The surface that the antibody Fv covered on its target, the bacterial UPF0102 protein Dace_0903, comprised a helix, the loop and strand following it, and a neighbouring loop bearing a histidine and a tyrosine. All structures and effects described here were computed, not measured. Numbering ran sequentially along each chain rather than by an antibody scheme.

The target sequence was: MTQQRLTLGRWGEQQAADYLRRRLYRIVTCNYRCHYGEIDLIVRRGKTLAFVEVKTRKSRCYGTPQEAVTPRKQQQIIATAQHYLTTQQPSTQTVRFDVIAINVDGDKTQINHIVDAFELH

The starting Fv, the first incumbent, was: VH: EVQLVQSGAEVKKPGESLKISCRGSGYTDTPVLLGWVRQMPGKGLEWMGIIFLFDSAARYSPSFQGQVTISADKSINTAYLQWSSLKASDTAMYYCARVVPNIKLLTLRLDYWGQGTLVTVSS VL: DIQMTQSPSSLSASVGDRVTITCRASQSIGKGVNWYQQKPGKTPKLLIYAANKLQSGVPSRFSGSGSGTDFTLTISSLQPEDFATYYCQQGRVGSPGSFGQGTKVEIK

A model of the two together, with the target as the first chain:
């Protein structure tokens, strides 16, 4: 049934993908990688293409997951998205960078979708 | 300051091969994208293609796909435009330019241009 | 591919004139238009990007407008150094591209 060997990260990406599908996003690509970095999920809804970073953790102390993406990681995600857009030529009107934070506390899973999570210059 | 220096003018015969270069300096920490633009004598500008200097990922305009090769050597910050067999119709000025994306606005621009390389192919 | 059609192909104007050049894209490109100036025998120079943003060092008499399919370059008061050929370019990320055929601005 459930694969015992799934990492928490891979399981979290599955949860994020299912969460987004239920909200009418189409999954375009998982785990896009180039020299500059990687993007966990690339999804589309309507004319918007979203580049999604998934953060999963087991919390026991605070109940508040760390949702921030470091400036360095943001730069890597941006460069990777630029590579995707230039090489794959998707039809889109807008792009967005999101974070999905998943906190697992025993049996309970909390998903927080942070739309438009970091600024671009 | 970004500078793009192209290799010198070439006079060639039909059937010969050719590789011209565009060497950049003054780059910052951003991904470096270079583009090639052709201008035939008395004509307008024509987009040829783009390359990511660091991983040599290239993309061609449809009318140039299979007609030229765009390549790069990141160790010397250089992009190349290459023909295996030149034709008289390849006589043109060839420019390289730095391609600058703004991903949030979904725009690209060519903000710094090389001086051009004149290629003359005649018998 | 997205086609860019410039109009007019040439025009004659005097110093001090207001000059307008138009560019039409075959499909919507949002604000993904760039404008370049090329003087005879010289390398092209970027003037306007993202339809209406002025490149650093370019005089404020140059302006751009439009979105979608219809774009305009305006020179509010033509100067002697502005006699050149002007090109629009489809500058949308992911499909960098085609240039218009150019508009030659000549002395009347």
């Amino acid at each position: 049934m459930t694969q015992q060997r799934l990492t928490l990260g891979r399981w979290g990406e599955q949860q994020a993908a299912d969460y987004l599908r239920r909200r009418l996003y189409r999954i375009v690509t998982c785990n896009y990688r180039c020299h500059y970095g990687e993007i966990d999920l690339i999804v589309r809804r309507g004319k918007t293409l979203a580049f999604v970073e998934v953060k999963t953790r087991k919390s026991r102390c605070y109940g508040t997951p760390q949702e921030a993406v470091t400036p360095r990681k943001q730069q890597q995600i941006i460069a990777t998205a630029q590579h995707y857009l230039t090489t794959q030529q998707p039809s889109t009107q807008t792009v967005r960078f999101d974070v999905i934070a998943i906190n697992v506390d025993g049996d309970k899973t909390q998903i927080n979708h942070i739309v438009d999570a970091f600024e671009l210059h | 300051e970004v500078q793009l220096v192209q290799s010198g003018a070439e006079v060639k015969k039909p059937g010969e091969s050719l590789k011209i270069s565009c060497r950049g300096s003054g780059y910052t920490d951003t991904p470096v994208l270079l583009g090639w633009v052709r201008q035939m004598p008395g004509k307008g500008l024509e987009w040829m293609g783009i390359i990511f200097l660091f991983d040599s990922a290239a993309r061609y305009s449809p009318s140039f796909q299979g007609q030229v090769t765009i390549s790069a050597d990141k160790s010397i910050n250089t992009a190349y435009l290459q023909w295996s067999s030149l034709k008289a119709s390849d006589t043109a000025m060839y420019y390289c330019a730095r391609v600058v994306p703004n991903i949030k606005l979904l725009t690209l621009r060519l903000d710094y241009w090389g001086q051009g390389t004149l290629v003359t192919v005649s018998s | 591919d997205i086609q860019m059609t410039q109009s007019p192909s040439s025009l004659s104007a005097s110093v001090g004139d207001r000059v307008t050049i138009t560019c039409r894209a075959s499909q919507s490109i949002g604000k993904g238009v760039n404008w370049y100036q090329q003087k005879p025998g010289k390398t092209p120079k970027l003037l306007i990007y993202a339809a209406n943003k002025l490149q650093s060092g370019v005089p404020s008499r140059f302006s751009g407008s439009g979105s979608g399919t219809d774009f305009t370059l305006t020179i509010s008061s033509l100067q002697p150094e502005d006699f050149a050929t002007y090109y629009c370019q489809q500058g949308r990320v992911g499909s960098p591209g085609s240039f218009g055929q150019g508009t030659k601005v000549e002395i009347k």

The first design combined heavy-chain D55→V with light-chain S95→L. The aspartate, in CDR-H2, had hydrogen-bonded to target H83, while the serine, in CDR-L3, had grazed target Q89. With these mutations, the Fv was predicted to bind far less tightly. No reliable pose emerged. Valine cannot replace the aspartate's hydrogen bond, which offered one explanation, although either mutation could have been responsible.

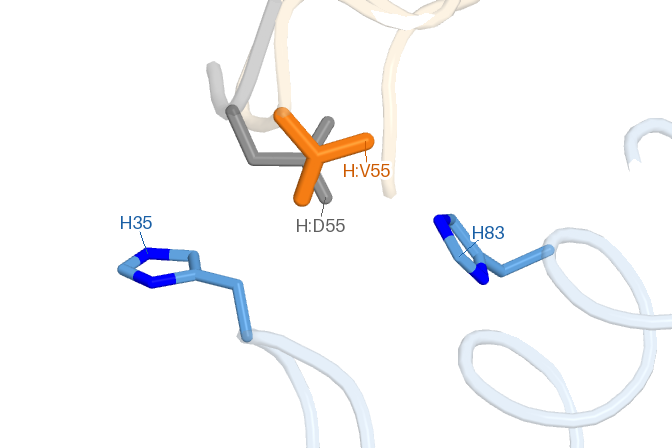
Heavy-chain D55→V is shown with target H35 and H83, with the old side chain gray, the new one orange and target residues blue. Dashes in these pictures mark polar contacts in a single prediction; the text counts only contacts that most of the models share.

The second design carried heavy-chain F52→L, F54→L and I103→V. In CDR-H2, F52 had rested against target Y36, H83, T86 and T87, and F54 against target H35 and Y36; in CDR-H3, I103 had met target A81, Q82, L85 and F97. The combination was predicted to hurt binding severely. The Fv could not be placed with confidence, perhaps because shrinking three side chains together removed too much hydrophobic surface.

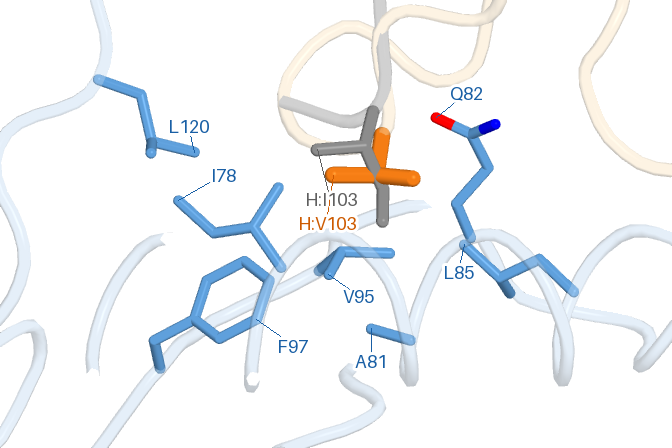
Heavy-chain I103→V is shown with target A81, Q82, L85 and F97.

Heavy-chain P31→V and P101→L replaced a CDR-H1 proline lying against target Y36 and A79 and a CDR-H3 proline against target Q82. The predicted outcome was a gain of affinity, and both were carried forward. The new residues kept the same partners, so the contacts did not explain the gain; relief of proline's backbone constraints may have let the loops settle better.

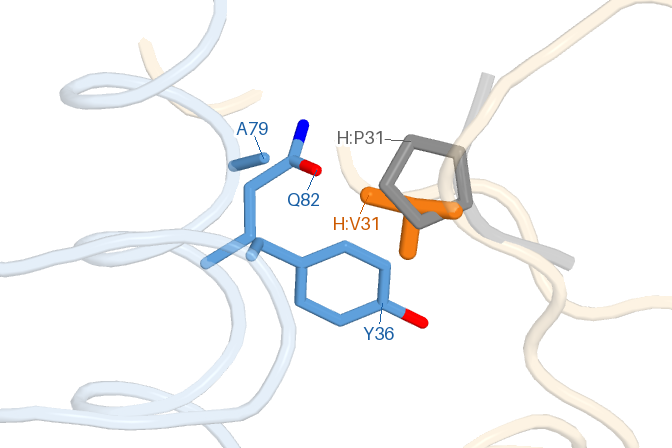
Heavy-chain P31→V is shown with target Y36, A79 and Q82.

Light-chain G30→Y altered a CDR-L1 glycine that had made no stable contact. Its computed effect on binding was favorable, and this design became the incumbent. The tyrosine lay against target Q93, while heavy-chain L101 reached target L85 and the light-chain S95 backbone hydrogen-bonded to target Q89. The ring probably extended the interface across a gap that glycine could not span.

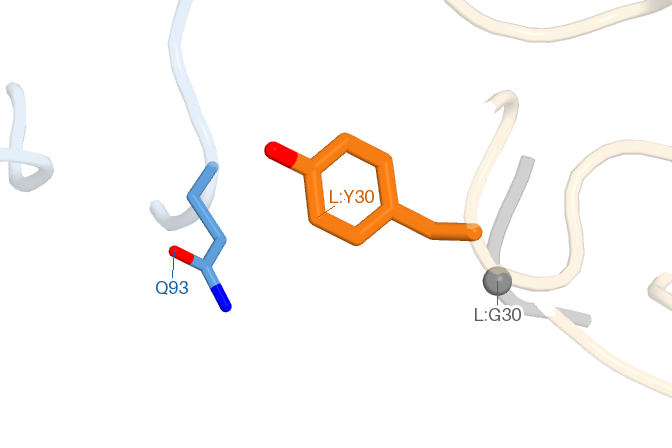
Light-chain G30→Y is shown with target Q93.

Heavy-chain F54→A was paired with light-chain G94→S. The phenylalanine had contacted target H35, and the CDR-L3 glycine had brushed target Q89 and P90. The modelled Fv bound about as tightly, and the incumbent stayed. Alanine touched both target H35 and Y36, suggesting that the ring was dispensable, while serine only skimmed target Q89.

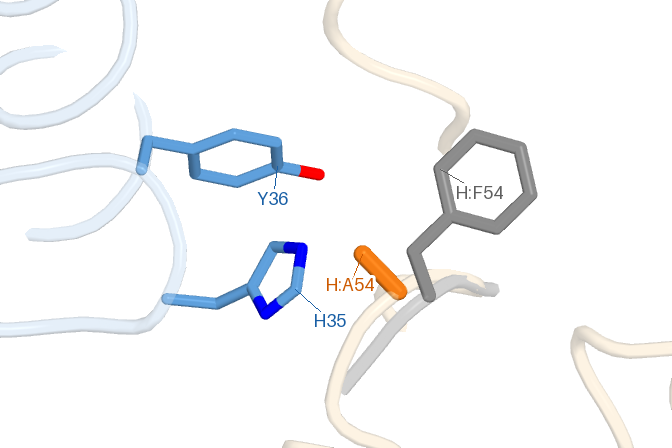
Heavy-chain F54→A is shown with target H35 and Y36.

The next design joined heavy-chain L106→A to the light-chain reversion Y30→G. The CDR-H3 leucine had nestled among target L85, T92, T94 and V95, and the tyrosine against target Q93. The pair was predicted to hurt binding. Alanine scarcely reached target T92 and V95, and glycine lost the tyrosine's contact. Undoing the earlier gain probably contributed, leaving the cost of shortening the leucine uncertain.

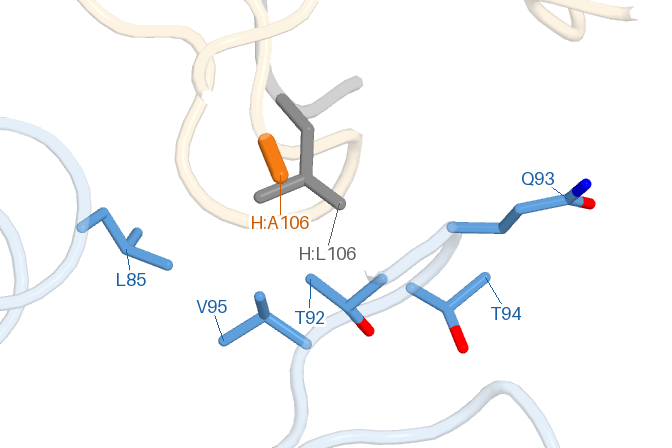
Heavy-chain L106→A is shown with target L85, T92, T94 and V95.

Heavy-chain T30→L and light-chain V93→A changed a CDR-H1 contact with target Y36 and a CDR-L3 contact with target L85, respectively. The prediction was a loss of affinity. Leucine retained the threonine's partner, but alanine no longer reached the helix. Lost hydrophobic packing on target L85 was a likely cause, though it was not isolated.

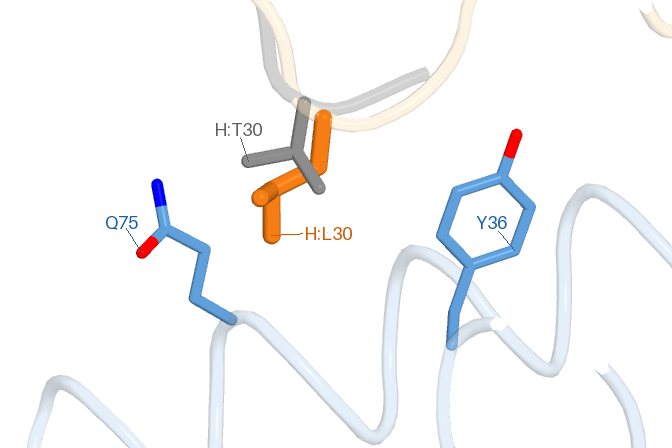
Heavy-chain T30→L is shown with target Y36 and Q75.

Light-chain G94→S was then made alone, at the glycine bordering target Q89 and P90. Its modelled effect was detrimental. Serine pressed against target Q89, but hydrogen bonds from light-chain R92 and S95 to target Q93 and Q89 disappeared, and heavy-chain R59 switched its bond from target T87 to Q89. A side chain here may have disturbed the fit between the loops. By comparison, heavy-chain F54→A appeared to have offset this cost in the earlier pairing.

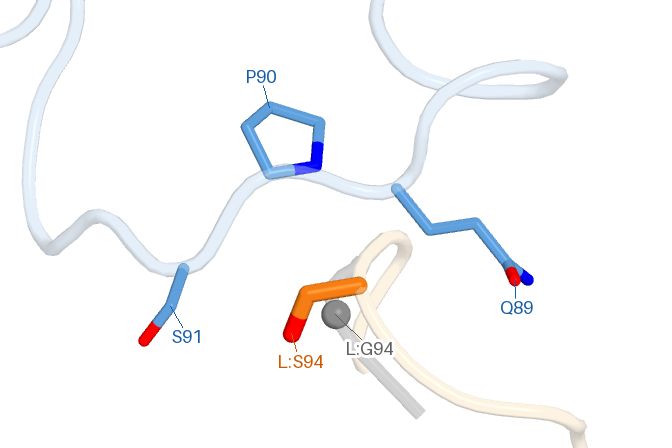
Light-chain G94→S is shown with target Q89, P90 and S91.

Heavy-chain F52→N and K104→A accompanied light-chain Y30→S. The phenylalanine had bridged target Y36 and the helix, the CDR-H3 lysine had grazed target L120, and the tyrosine had covered target Q93. The Fv was expected to bind about as tightly, and the incumbent was retained. Asparagine and alanine made only glancing contacts, and serine no stable one. New packing of heavy-chain L33 on target T86 and heavy-chain F54 on target Y36 may have compensated for the missing rings.

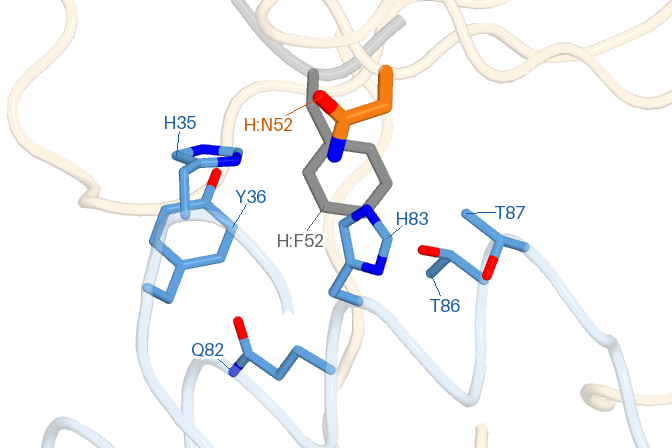
Heavy-chain F52→N is shown with target Y36, H83, T86 and T87.

Heavy-chain V31→T and R59→A replaced the valine against target Y36, A79 and Q82 and a CDR-H2 arginine hydrogen-bonded to the target T87 backbone. They left predicted binding essentially unchanged and were not kept. Both new residues touched the target only lightly, while heavy-chain L33 again settled on target T86. The arginine's hydrogen bond therefore seemed inessential.

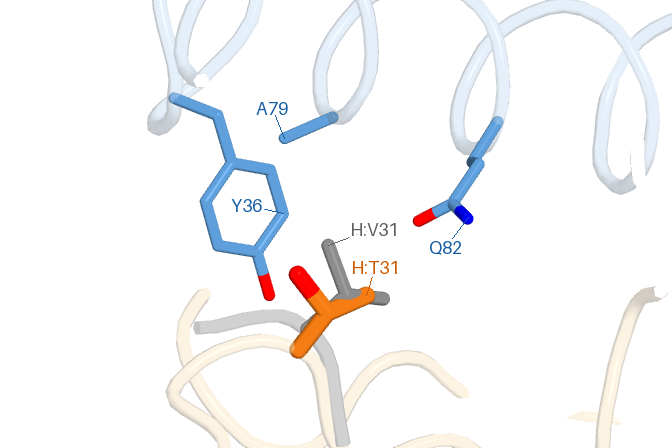
Heavy-chain V31→T is shown with target Y36, A79 and Q82.

Another design introduced heavy-chain L33→R, F54→D and L101→P. The old residues had, respectively, skimmed target T86 from CDR-H1, contacted target H35, and lain across target Q82 and L85. The predicted outcome was a large loss of affinity. Without a trustworthy pose, the cause remained conjectural: two new charges may have been costly to bury, and the restored proline may have constrained CDR-H3.

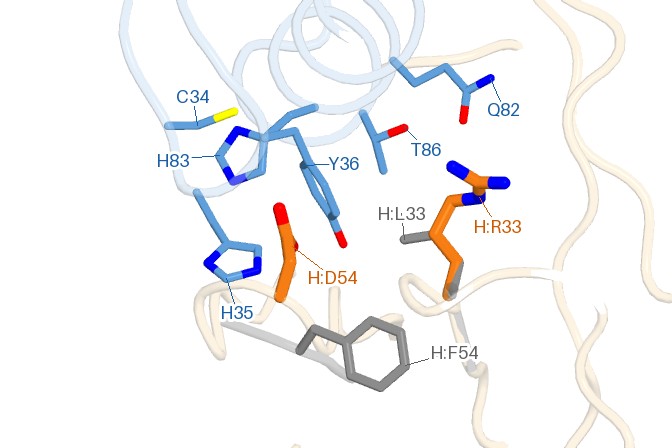
Heavy-chain F54→D and L33→R are overlaid on the earlier design's pose, with target H35, Y36, H83 and T86.

Heavy-chain D55→P and I103→L were combined with light-chain R92→P. The aspartate had touched target H35 and bonded to H83, the isoleucine had met target Q82, L85 and F97, and the CDR-L3 arginine had bonded to the target backbone at T92 and Q93. The computed effect was strongly detrimental. Neither proline preserved those hydrogen bonds, although the heavy-chain one contacted target H35 and Y36, and leucine exchanged target L85 for L120. Lost polar anchoring and altered packing could both have contributed.

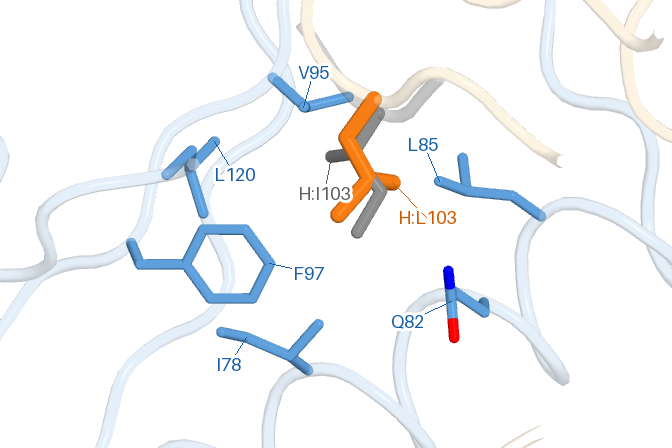
Heavy-chain I103→L is shown with target Q82, L85, F97 and L120.

Heavy-chain I50→L and light-chain Y30→L changed a CDR-H2 isoleucine against target T86 and the tyrosine against target Q93. With both, the Fv was predicted to bind less tightly. Each leucine kept its predecessor's partner. The light-chain S95 backbone bond to target Q89 vanished, but it had also done so in neutral designs, so the contacts left this result unexplained.

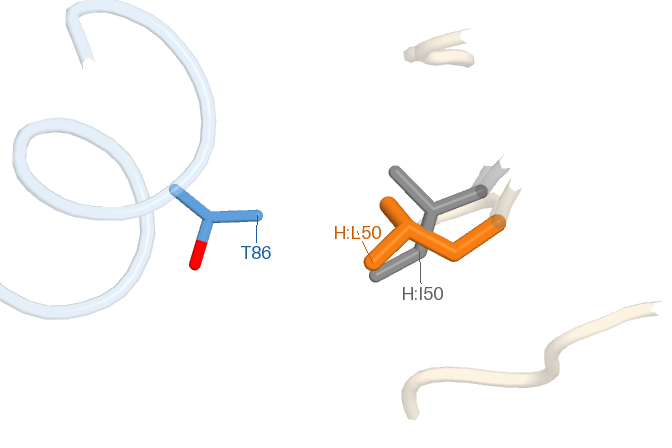
Heavy-chain I50→L is shown with target T86.

Heavy-chain V31→I, L33→Q and D55→L replaced the valine against target Y36, A79 and Q82, the leucine near target T86, and the aspartate bonded to target H83. Together they were predicted to hurt binding greatly. The Fv adopted a different pose, with isoleucine making no stable contact, glutamine brushing target Q75, and leucine lying on target Y36 and Q76. Removal of the aspartate had again coincided with a large loss, suggesting that it helped orient the Fv.

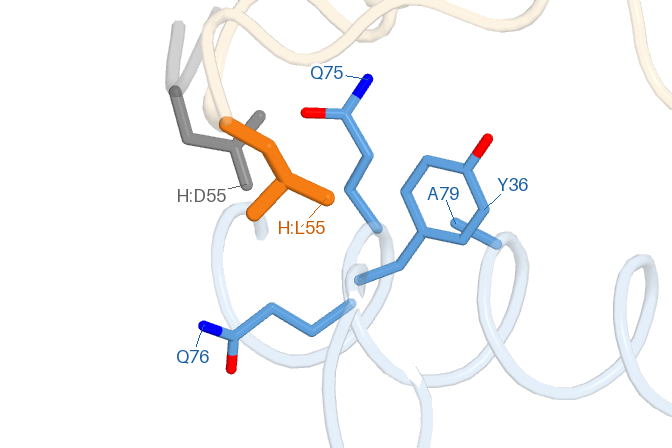
Heavy-chain D55→L is shown with target Y36, Q75, Q76 and A79, with the old binder overlaid on the new pose.

Heavy-chain F54→A and R109→Y were tried with light-chain R92→Y. The phenylalanine had contacted target H35, the CDR-H3 arginine had lacked a stable partner, and the light-chain arginine had bonded to the target T92 and Q93 backbone. The predicted outcome was a gain of affinity, and all three entered the incumbent. Alanine touched target H35 and Y36, light-chain Y92 kept the bond to target T92, and heavy-chain Y109 made no lasting contact. The earlier comparison made the alanine a plausible contributor, but the individual effects were not separated.

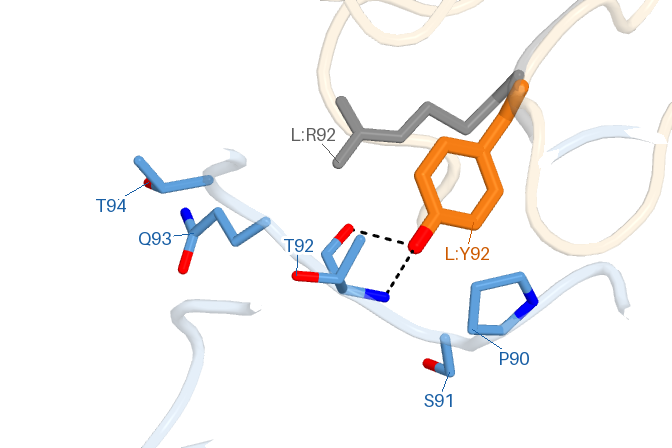
Light-chain R92→Y is shown with target P90 through T94.

Heavy-chain T30→I, K104→G and L105→S altered the threonine against target Y36, the lysine near target L120, and a CDR-H3 leucine without stable contacts. The computed effect was neutral, and the incumbent stood. Isoleucine met target Q75 instead, while neither glycine nor serine engaged the target, suggesting that these two CDR-H3 positions contributed little.

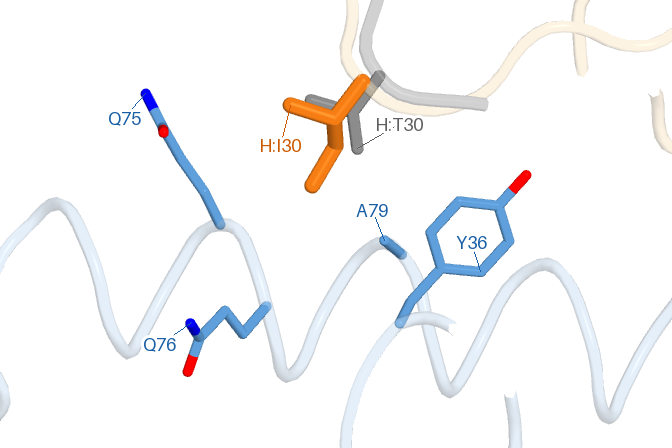
Heavy-chain T30→I is shown with target Y36 and Q75.

The best design overall thus carried heavy-chain P31→V, F54→A, P101→L and R109→Y with light-chain G30→Y and R92→Y. It was predicted to bind far better than the starting Fv, through a confidently modelled interface.

Its sequence was: VH: EVQLVQSGAEVKKPGESLKISCRGSGYTDTVVLLGWVRQMPGKGLEWMGIIFLADSAARYSPSFQGQVTISADKSINTAYLQWSSLKASDTAMYYCARVVLNIKLLTLYLDYWGQGTLVTVSS VL: DIQMTQSPSSLSASVGDRVTITCRASQSIYKGVNWYQQKPGKTPKLLIYAANKLQSGVPSRFSGSGSGTDFTLTISSLQPEDFATYYCQQGYVGSPGSFGQGTKVEIK

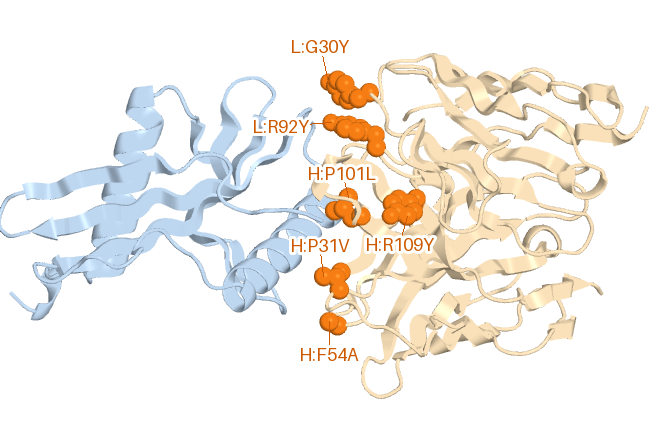
The whole final complex is shown with the target pale blue, the Fv pale orange and the mutated side chains as orange spheres.

Taken together, the predictions favored hydrophobic coverage of the target helix around Q82, L85 and T86, supplied by heavy-chain I50, L101 and I103 and light-chain V93, with heavy-chain L106 on the adjoining loop and strand. They also favored an aspartate at heavy-chain 55 facing target H83, a hydrogen-bond donor at light-chain 92 facing the target T92 backbone, and a tyrosine at light-chain 30 against target Q93. Alanine sufficed at heavy-chain 54, and heavy-chain 59, 104 and 105 tolerated small residues. The predictions disfavored serine in place of light-chain G94, as well as designs with prolines at heavy-chain 31, 55 or 101 or light-chain 92, with charges at heavy-chain 33 and 54, or with heavy-chain 52, 54 and 103 shortened together. Only light-chain G30→Y and G94→S were tested singly, so the other preferences remained inferences from combined mutations.